# Side-chain swaps in a minibinder against a Campylobacter CheX-like protein

The target is a chemotaxis phosphatase CheX-like domain-containing protein from Campylobacter, or possibly one domain of it: MLNAINYATKHFCSDIFGYKLEEGKSLGKDLYGASIPIYKDGEEIQFYLYFKKETLELFVDKLFNKEEGKKTDLGDLSREVANQIVGYAKNLLNDNNNGNYKLGTPEFLGKVERFPVRLEKSQIFKMKNKTFKIGYKRA

The starting design is a 94-residue minibinder: PSEEELRELRAERRRLAESSLQILLRFVRFMARMRGVGEARIERGLAAVRRKLAGAFERAVYEGKKQEFLKAEREVAEKVKNTLAAGGDIEKAL

Backbone model:
Amino acid sequence: MLNAINYATKHFCSDIFGYKLEEGKSLGKDLYGASIPIYKDGEEIQFYLYFKKETLELFVDKLFNKEEGKKTDLGDLSREVANQIVGYAKNLLNDNNNGNYKLGTPEFLGKVERFPVRLEKSQIFKMKNKTFKIGYKRA
Amino acid sequence: PSEEELRELRAERRRLAESSLQILLRFVRFMARMRGVGEARIERGLAAVRRKLAGAFERAVYEGKKQEFLKAEREVAEKVKNTLAAGGDIEKAL
Repeated sequence: MLNAINYATKHFCSDIFGYKLEEGKSLGKDLYGASIPIYKDGEEIQFYLYFKKETLELFVDKLFNKEEGKKTDLGDLSREVANQIVGYAKNLLNDNNNGNYKLGTPEFLGKVERFPVRLEKSQIFKMKNKTFKIGYKRA
Repeated sequence: PSEEELRELRAERRRLAESSLQILLRFVRFMARMRGVGEARIERGLAAVRRKLAGAFERAVYEGKKQEFLKAEREVAEKVKNTLAAGGDIEKAL
């Protein structure tokens, strides 16, 4: 599970967006949160993604010009990033395990000062020294 | 490698390339929607993106040129971004 999410995150950030992805040590404050579940055999696994604002702005920089980027809804972007990373990870899990994982609907969890959720497993990443965290727990 | 092994390798490459392409298409849609582009024009733009990348997609599958395909995707994404910023039509620009 964690290996699939790490690969999907590297693919998203590096292959698609061209940023070098590194392991991060700490997440910091003032985060945008998103969650998205996957389902298999009646089990629900909830994924949580928390981004520094500046991390989301790196994605914005690739998608919009400077003026348009200032108007971008970072909550909408957080949900879309969660959908893409976890959706790709779900596809990897299905391919490797002959699985039948189904992707649920991403939700914006709001802006929070500090990371609020205990996770079963997680990883902090950084690109250009801007951090984010991805992890999961079973429902 | 046997013909069956090549077929399986190509099938795996195709699934991964298609998954990568779907990520690009969803972000093209996201960019266009944030700029207020109508859904019919968005869908024509997505079809044009697929057509533009078709050659690189097939080379990723049959020749294993994954990095060439990913680079082509990034170039298309940049073209789409610049086209949309200028108020242009994705289909016509590609």

The site is mostly helical, with hydrophobic target residues such as Phe12, Ile16, Phe17, Leu63, Phe64 and Tyr88 alongside acidic ones such as Asp15, Glu68 and Asp95. The binder meets it with helices 1 and 3. All structures and outcomes here, however believable, are computed rather than measured. Each step swaps one binder residue in the running best, initially the starting design.

## Step 1: Phe27Leu

Binder Phe27, in helix 1, lies against the target's Phe12, Phe17, Leu63, Glu80 and Gln84. With leucine here, the design scores far above the start and becomes the running best. Leucine touches just Phe17 and Leu63 of that group, so the gain may come from easier fit in a space too tight for the ring.

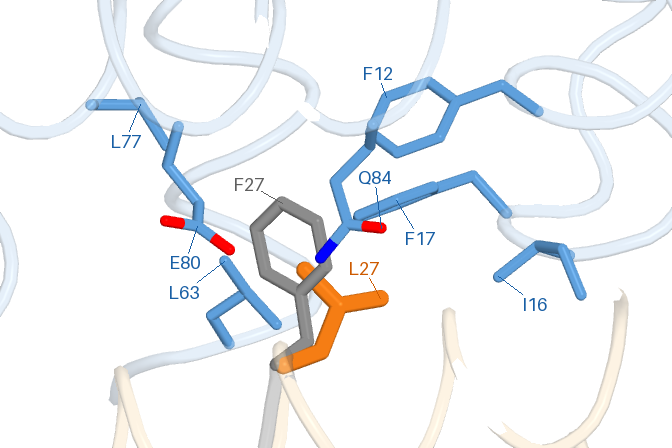
Phe27Leu is shown with the old side chain gray, the new one orange, and target residues including Phe12, Phe17 and Leu63 blue. These views use one predicted model apiece and draw its polar contacts as dashes; a bond that most other predictions lack is treated as absent in the text.

## Step 2: Lys81Phe

In helix 3, binder Lys81 hydrogen-bonds to the backbone of target Asp61 and rests against target Lys62, Leu63 and Phe64. Phenylalanine makes the design far less likely to bind, by the model, so lysine stays. The ring meets target Ile16, Phe17 and Leu63 but cannot form the hydrogen bond. That loss probably matters, and although helix 1 gains contacts elsewhere, binder Ile23 and Phe30 lose some packing.

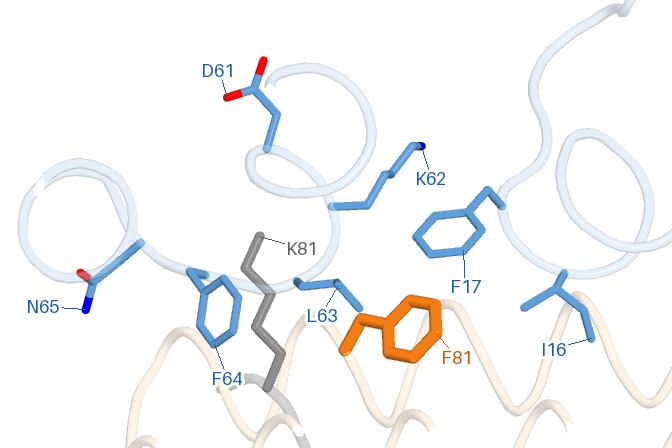
Lys81Phe appears with target residues including Ile16, Phe17, Asp61 and Leu63.

## Step 3: Lys65Ala

Binder Lys65 sits in a loop, without lasting contact with the target. Alanine scores about level with the running best and is not kept. It makes no steady contact either, which likely explains the indifference.

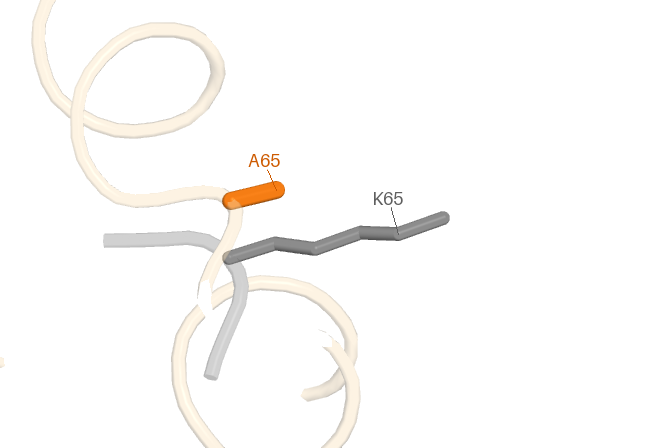
Lys65Ala has no target residue near enough to draw.

## Step 4: Lys81Arg

Arginine preserves the charge of binder Lys81, which bonds to the backbone of target Asp61. The variant scores below the running best and is dropped. Arginine still touches target Leu63 but bonds to the backbone of target Phe64 instead, suggesting that charge alone cannot replace lysine's geometry.

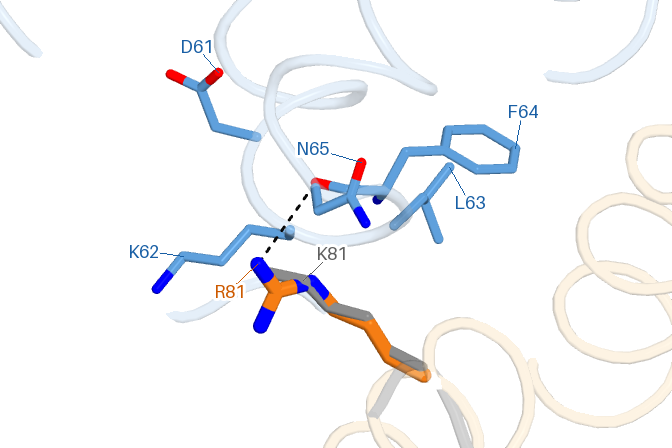
Lys81Arg is drawn beside target residues Asp61 through Asn65.

## Step 5: Ser20Leu

Binder Ser20, in helix 1, hydrogen-bonds to target His11 in the running best. By the model, the leucine variant is less likely to bind, and serine remains. Leucine contacts target His11 and Ile16 without that bond. Nearby polar contacts reshuffle: some form, but binder Arg26 loses its salt bridge to target Glu80. A bulky nonpolar group seems poorly suited here.

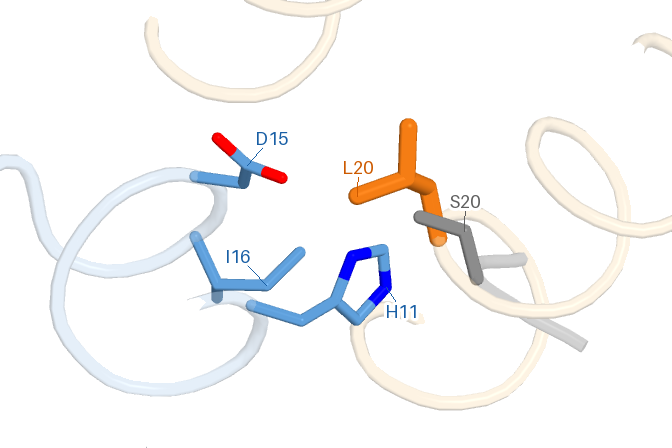
Ser20Leu is shown with target His11, Asp15 and Ile16.

## Step 6: Leu16Ala

Binder Leu16, in helix 1, only grazes target Tyr88 and Leu92. Trimming it to alanine makes little difference, so the running best stands. Alanine still brushes target Tyr88, and the longer side chain apparently adds little.

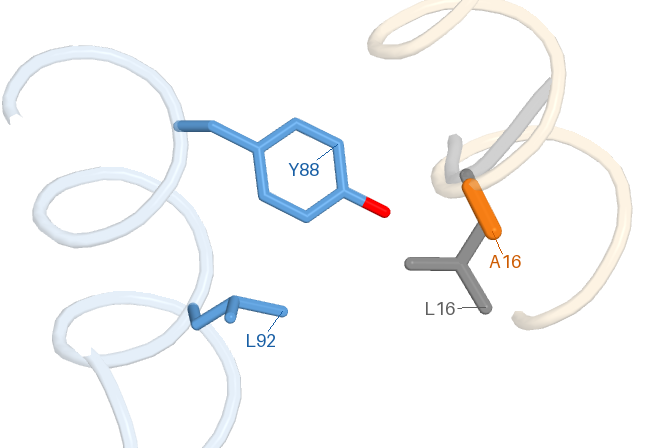
Leu16Ala appears near target Tyr88 and Leu92.

## Step 7: Ser19Met

Binder Ser19, also in helix 1, touches target Tyr88. Methionine makes the design more likely to bind, by the model, and is carried forward. It keeps that contact and reaches target Asn91 and Leu92. The long, flexible side chain probably helps by covering more of this target helix, even though binder Met31 loses contact with target Phe64.

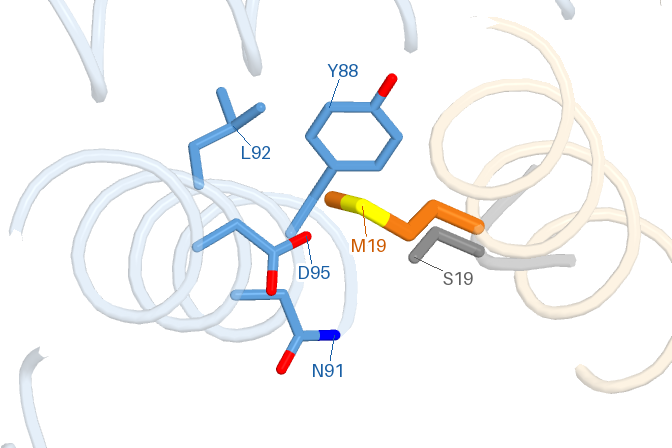
Ser19Met is drawn with target Tyr88, Asn91, Leu92 and Asp95.

## Step 8: Lys81Arg

This swap recurs with Met19 now in the binder, where Lys81 bonds to the backbone of target Asp61 and touches target Leu63 and Phe64. The result scores below the running best and is set aside. Of those partners arginine keeps only Leu63, again pointing to the lost hydrogen bond.

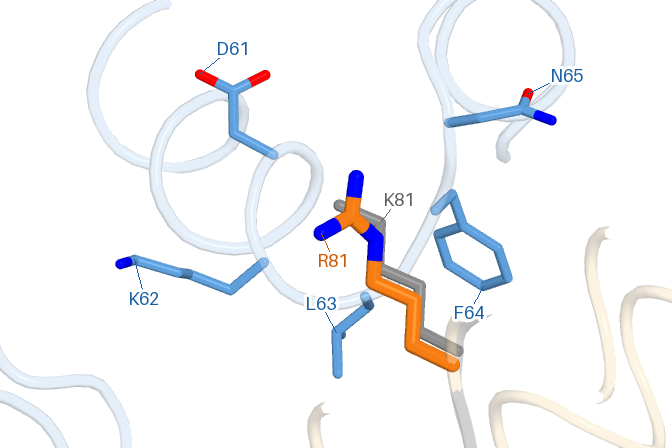
Lys81Arg is shown with target residues including Asp61, Leu63 and Phe64.

## Step 9: Ser20Asp

Aspartate puts a negative charge in place of binder Ser20, the partner of target His11. The design is about as likely to bind as before, by the model, and serine stays. Aspartate keeps the hydrogen bond that leucine loses, which suggests that a small polar group suffices.

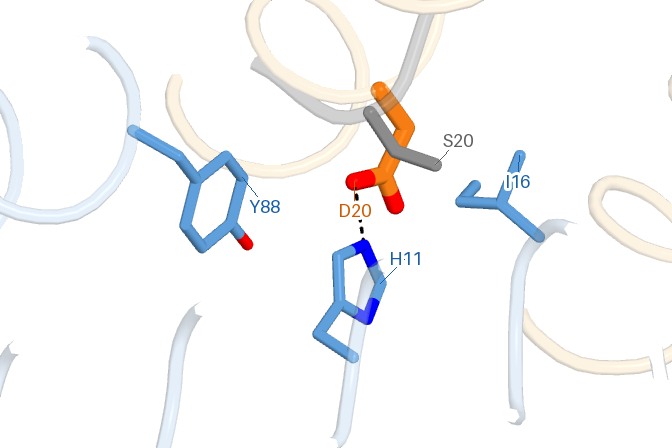
Ser20Asp appears with target His11, Ile16 and Tyr88.

## Step 10: Glu73Asp

Binder Glu73, in helix 3, just skims target Ile16. The shorter aspartate scores roughly even with the running best and is not adopted. It has no stable target contact, so the original touch probably counts for little.

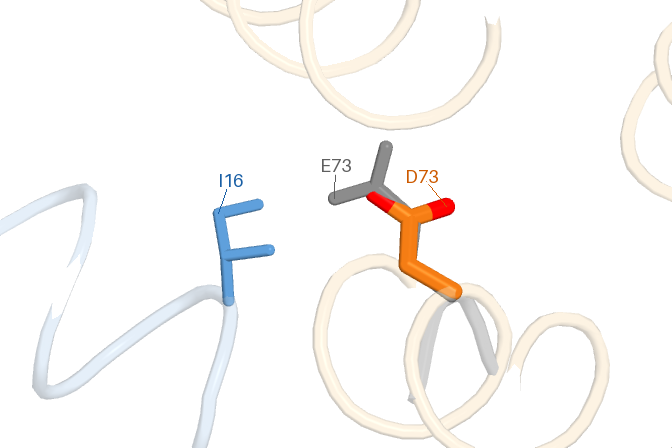
Glu73Asp is drawn near target Ile16.

## Step 11: Arg35Pro

Binder Arg35, in helix 1, bonds to the backbone of target Leu63, leans on target Phe64 and forms a salt bridge with target Glu68. Proline scores about the same, and arginine stays. Proline only brushes target Glu68, while binder Leu27, Met31 and Met34 gain contacts with target Leu63, Phe64 and Thr72, respectively. These may compensate, or arginine's bonds may be worth less than they appear.

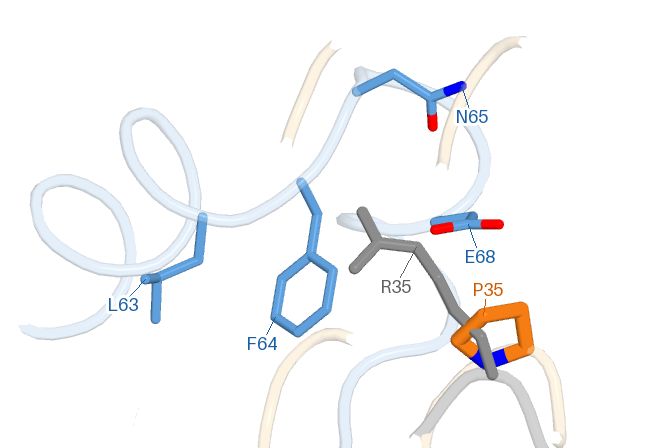
Arg35Pro is shown with target Leu63, Phe64, Asn65 and Glu68.

## Step 12: Leu27His

In the running best, binder Leu27 nestles against target Phe12 and Phe17. Histidine scores far below it and is discarded. The new ring touches target Ile16 and Phe17 and bonds to the backbone of target Lys62, while binder Met19, Ile23 and Phe30 each lose some packing. A polar ring in this hydrophobic patch likely costs more than its hydrogen bond returns.

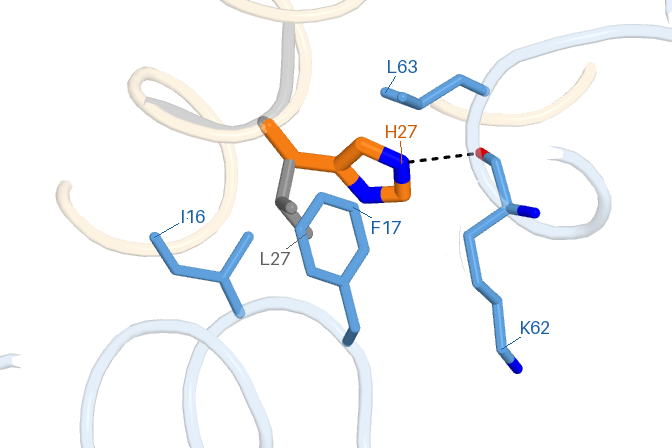
Leu27His is shown with the old binder laid onto the new pose, beside target Ile16, Phe17, Lys62 and Leu63.

## Step 13: Arg41Glu

This swap reverses the charge of binder Arg41, a helix 2 residue with no persistent target contact. The predicted chance of binding hardly moves, and the running best is unchanged. Glutamate also stays clear of the target, presumably too distant for its charge to matter.

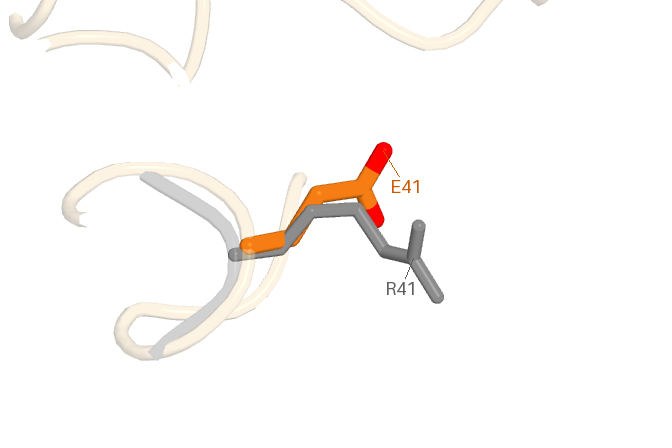
Arg41Glu appears with no target residue within drawing range.

## Step 14: Ala77Ile

Binder Ala77, in helix 3, has no steady partner on the target. Isoleucine scores above the running best and is kept. It lightly touches target Ile16, Lys62 and Leu63, perhaps filling a gap, though such faint contacts do not fully explain the gain.

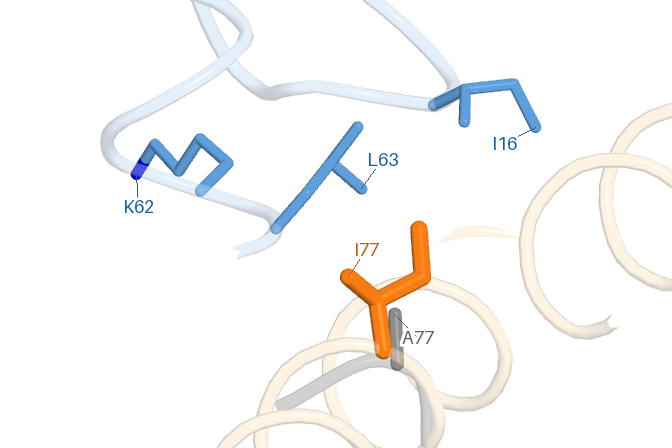
Ala77Ile is drawn with target Ile16, Lys62 and Leu63.

## Step 15: Ile77Pro

Proline replaces binder Ile77, which grazes target Ile16, Lys62 and Leu63. This design is less likely to bind, by the model, so isoleucine remains. Proline brushes only target Lys62, and binder Ala85 loses contact with target Asn65. Proline's shorter reach and tendency to distort helices may both contribute.

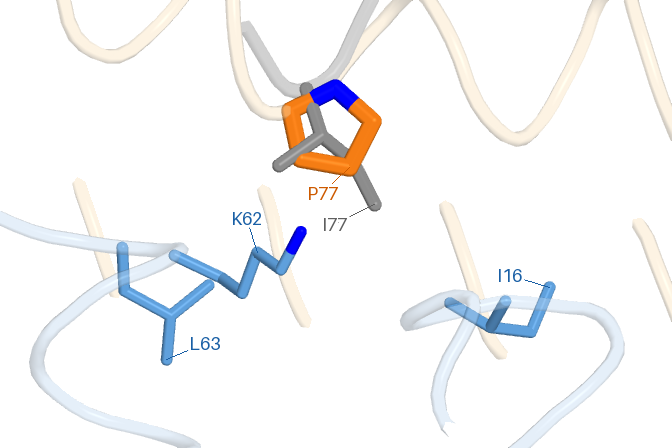
Ile77Pro appears beside target Ile16, Lys62 and Leu63.

## Step 16: Lys81Tyr

Binder Lys81 still bonds to the backbone of target Asp61 and lies along target Leu63 and Phe64. With tyrosine, the design scores far below the running best, and lysine is retained. The ring contacts target Leu63, Phe64 and Asn65, while binder Ala85 loses the last of these. Every replacement tried here lacks the bond to target Asp61, making that the likeliest shared cause.

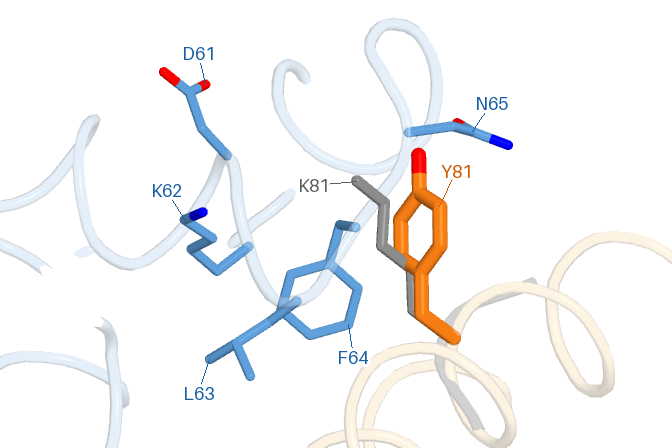
Lys81Tyr is shown with target residues Asp61 through Asn65.

## The final design: Phe27Leu, Ser19Met and Ala77Ile

The overall best carries these three swaps, scores far above the start and has a confidently predicted interface: PSEEELRELRAERRRLAEMSLQILLRLVRFMARMRGVGEARIERGLAAVRRKLAGAFERAVYEGKKQEFLKAEREVIEKVKNTLAAGGDIEKAL

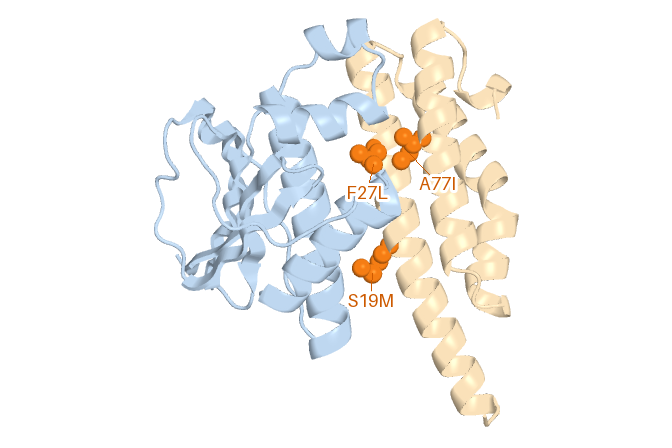
The final complex shows the target in pale blue and the binder in pale orange, with side chains that differ from the start as orange spheres.

## What this target wants from a binder

The predictions favor leucine at binder position 27, against target Phe12 and Phe17, and lysine at binder position 81, bonded to the backbone of target Asp61. They also favor methionine at position 19 to span target Tyr88, Asn91 and Leu92, isoleucine at 77, and a small hydrogen-bonding residue at 20 facing target His11.

Binder Ile23, Phe30, Met31 and Met34 supply further modelled packing, and binder Arg15, Arg26 and Arg74 add polar contacts, though no swap tests them. Binder positions 16, 35, 41, 65 and 73 tolerate the swaps tried. The choices to avoid in the binder, by the model, are phenylalanine or histidine at 27, leucine at 20, proline at 77, and arginine or especially an aromatic ring at 81.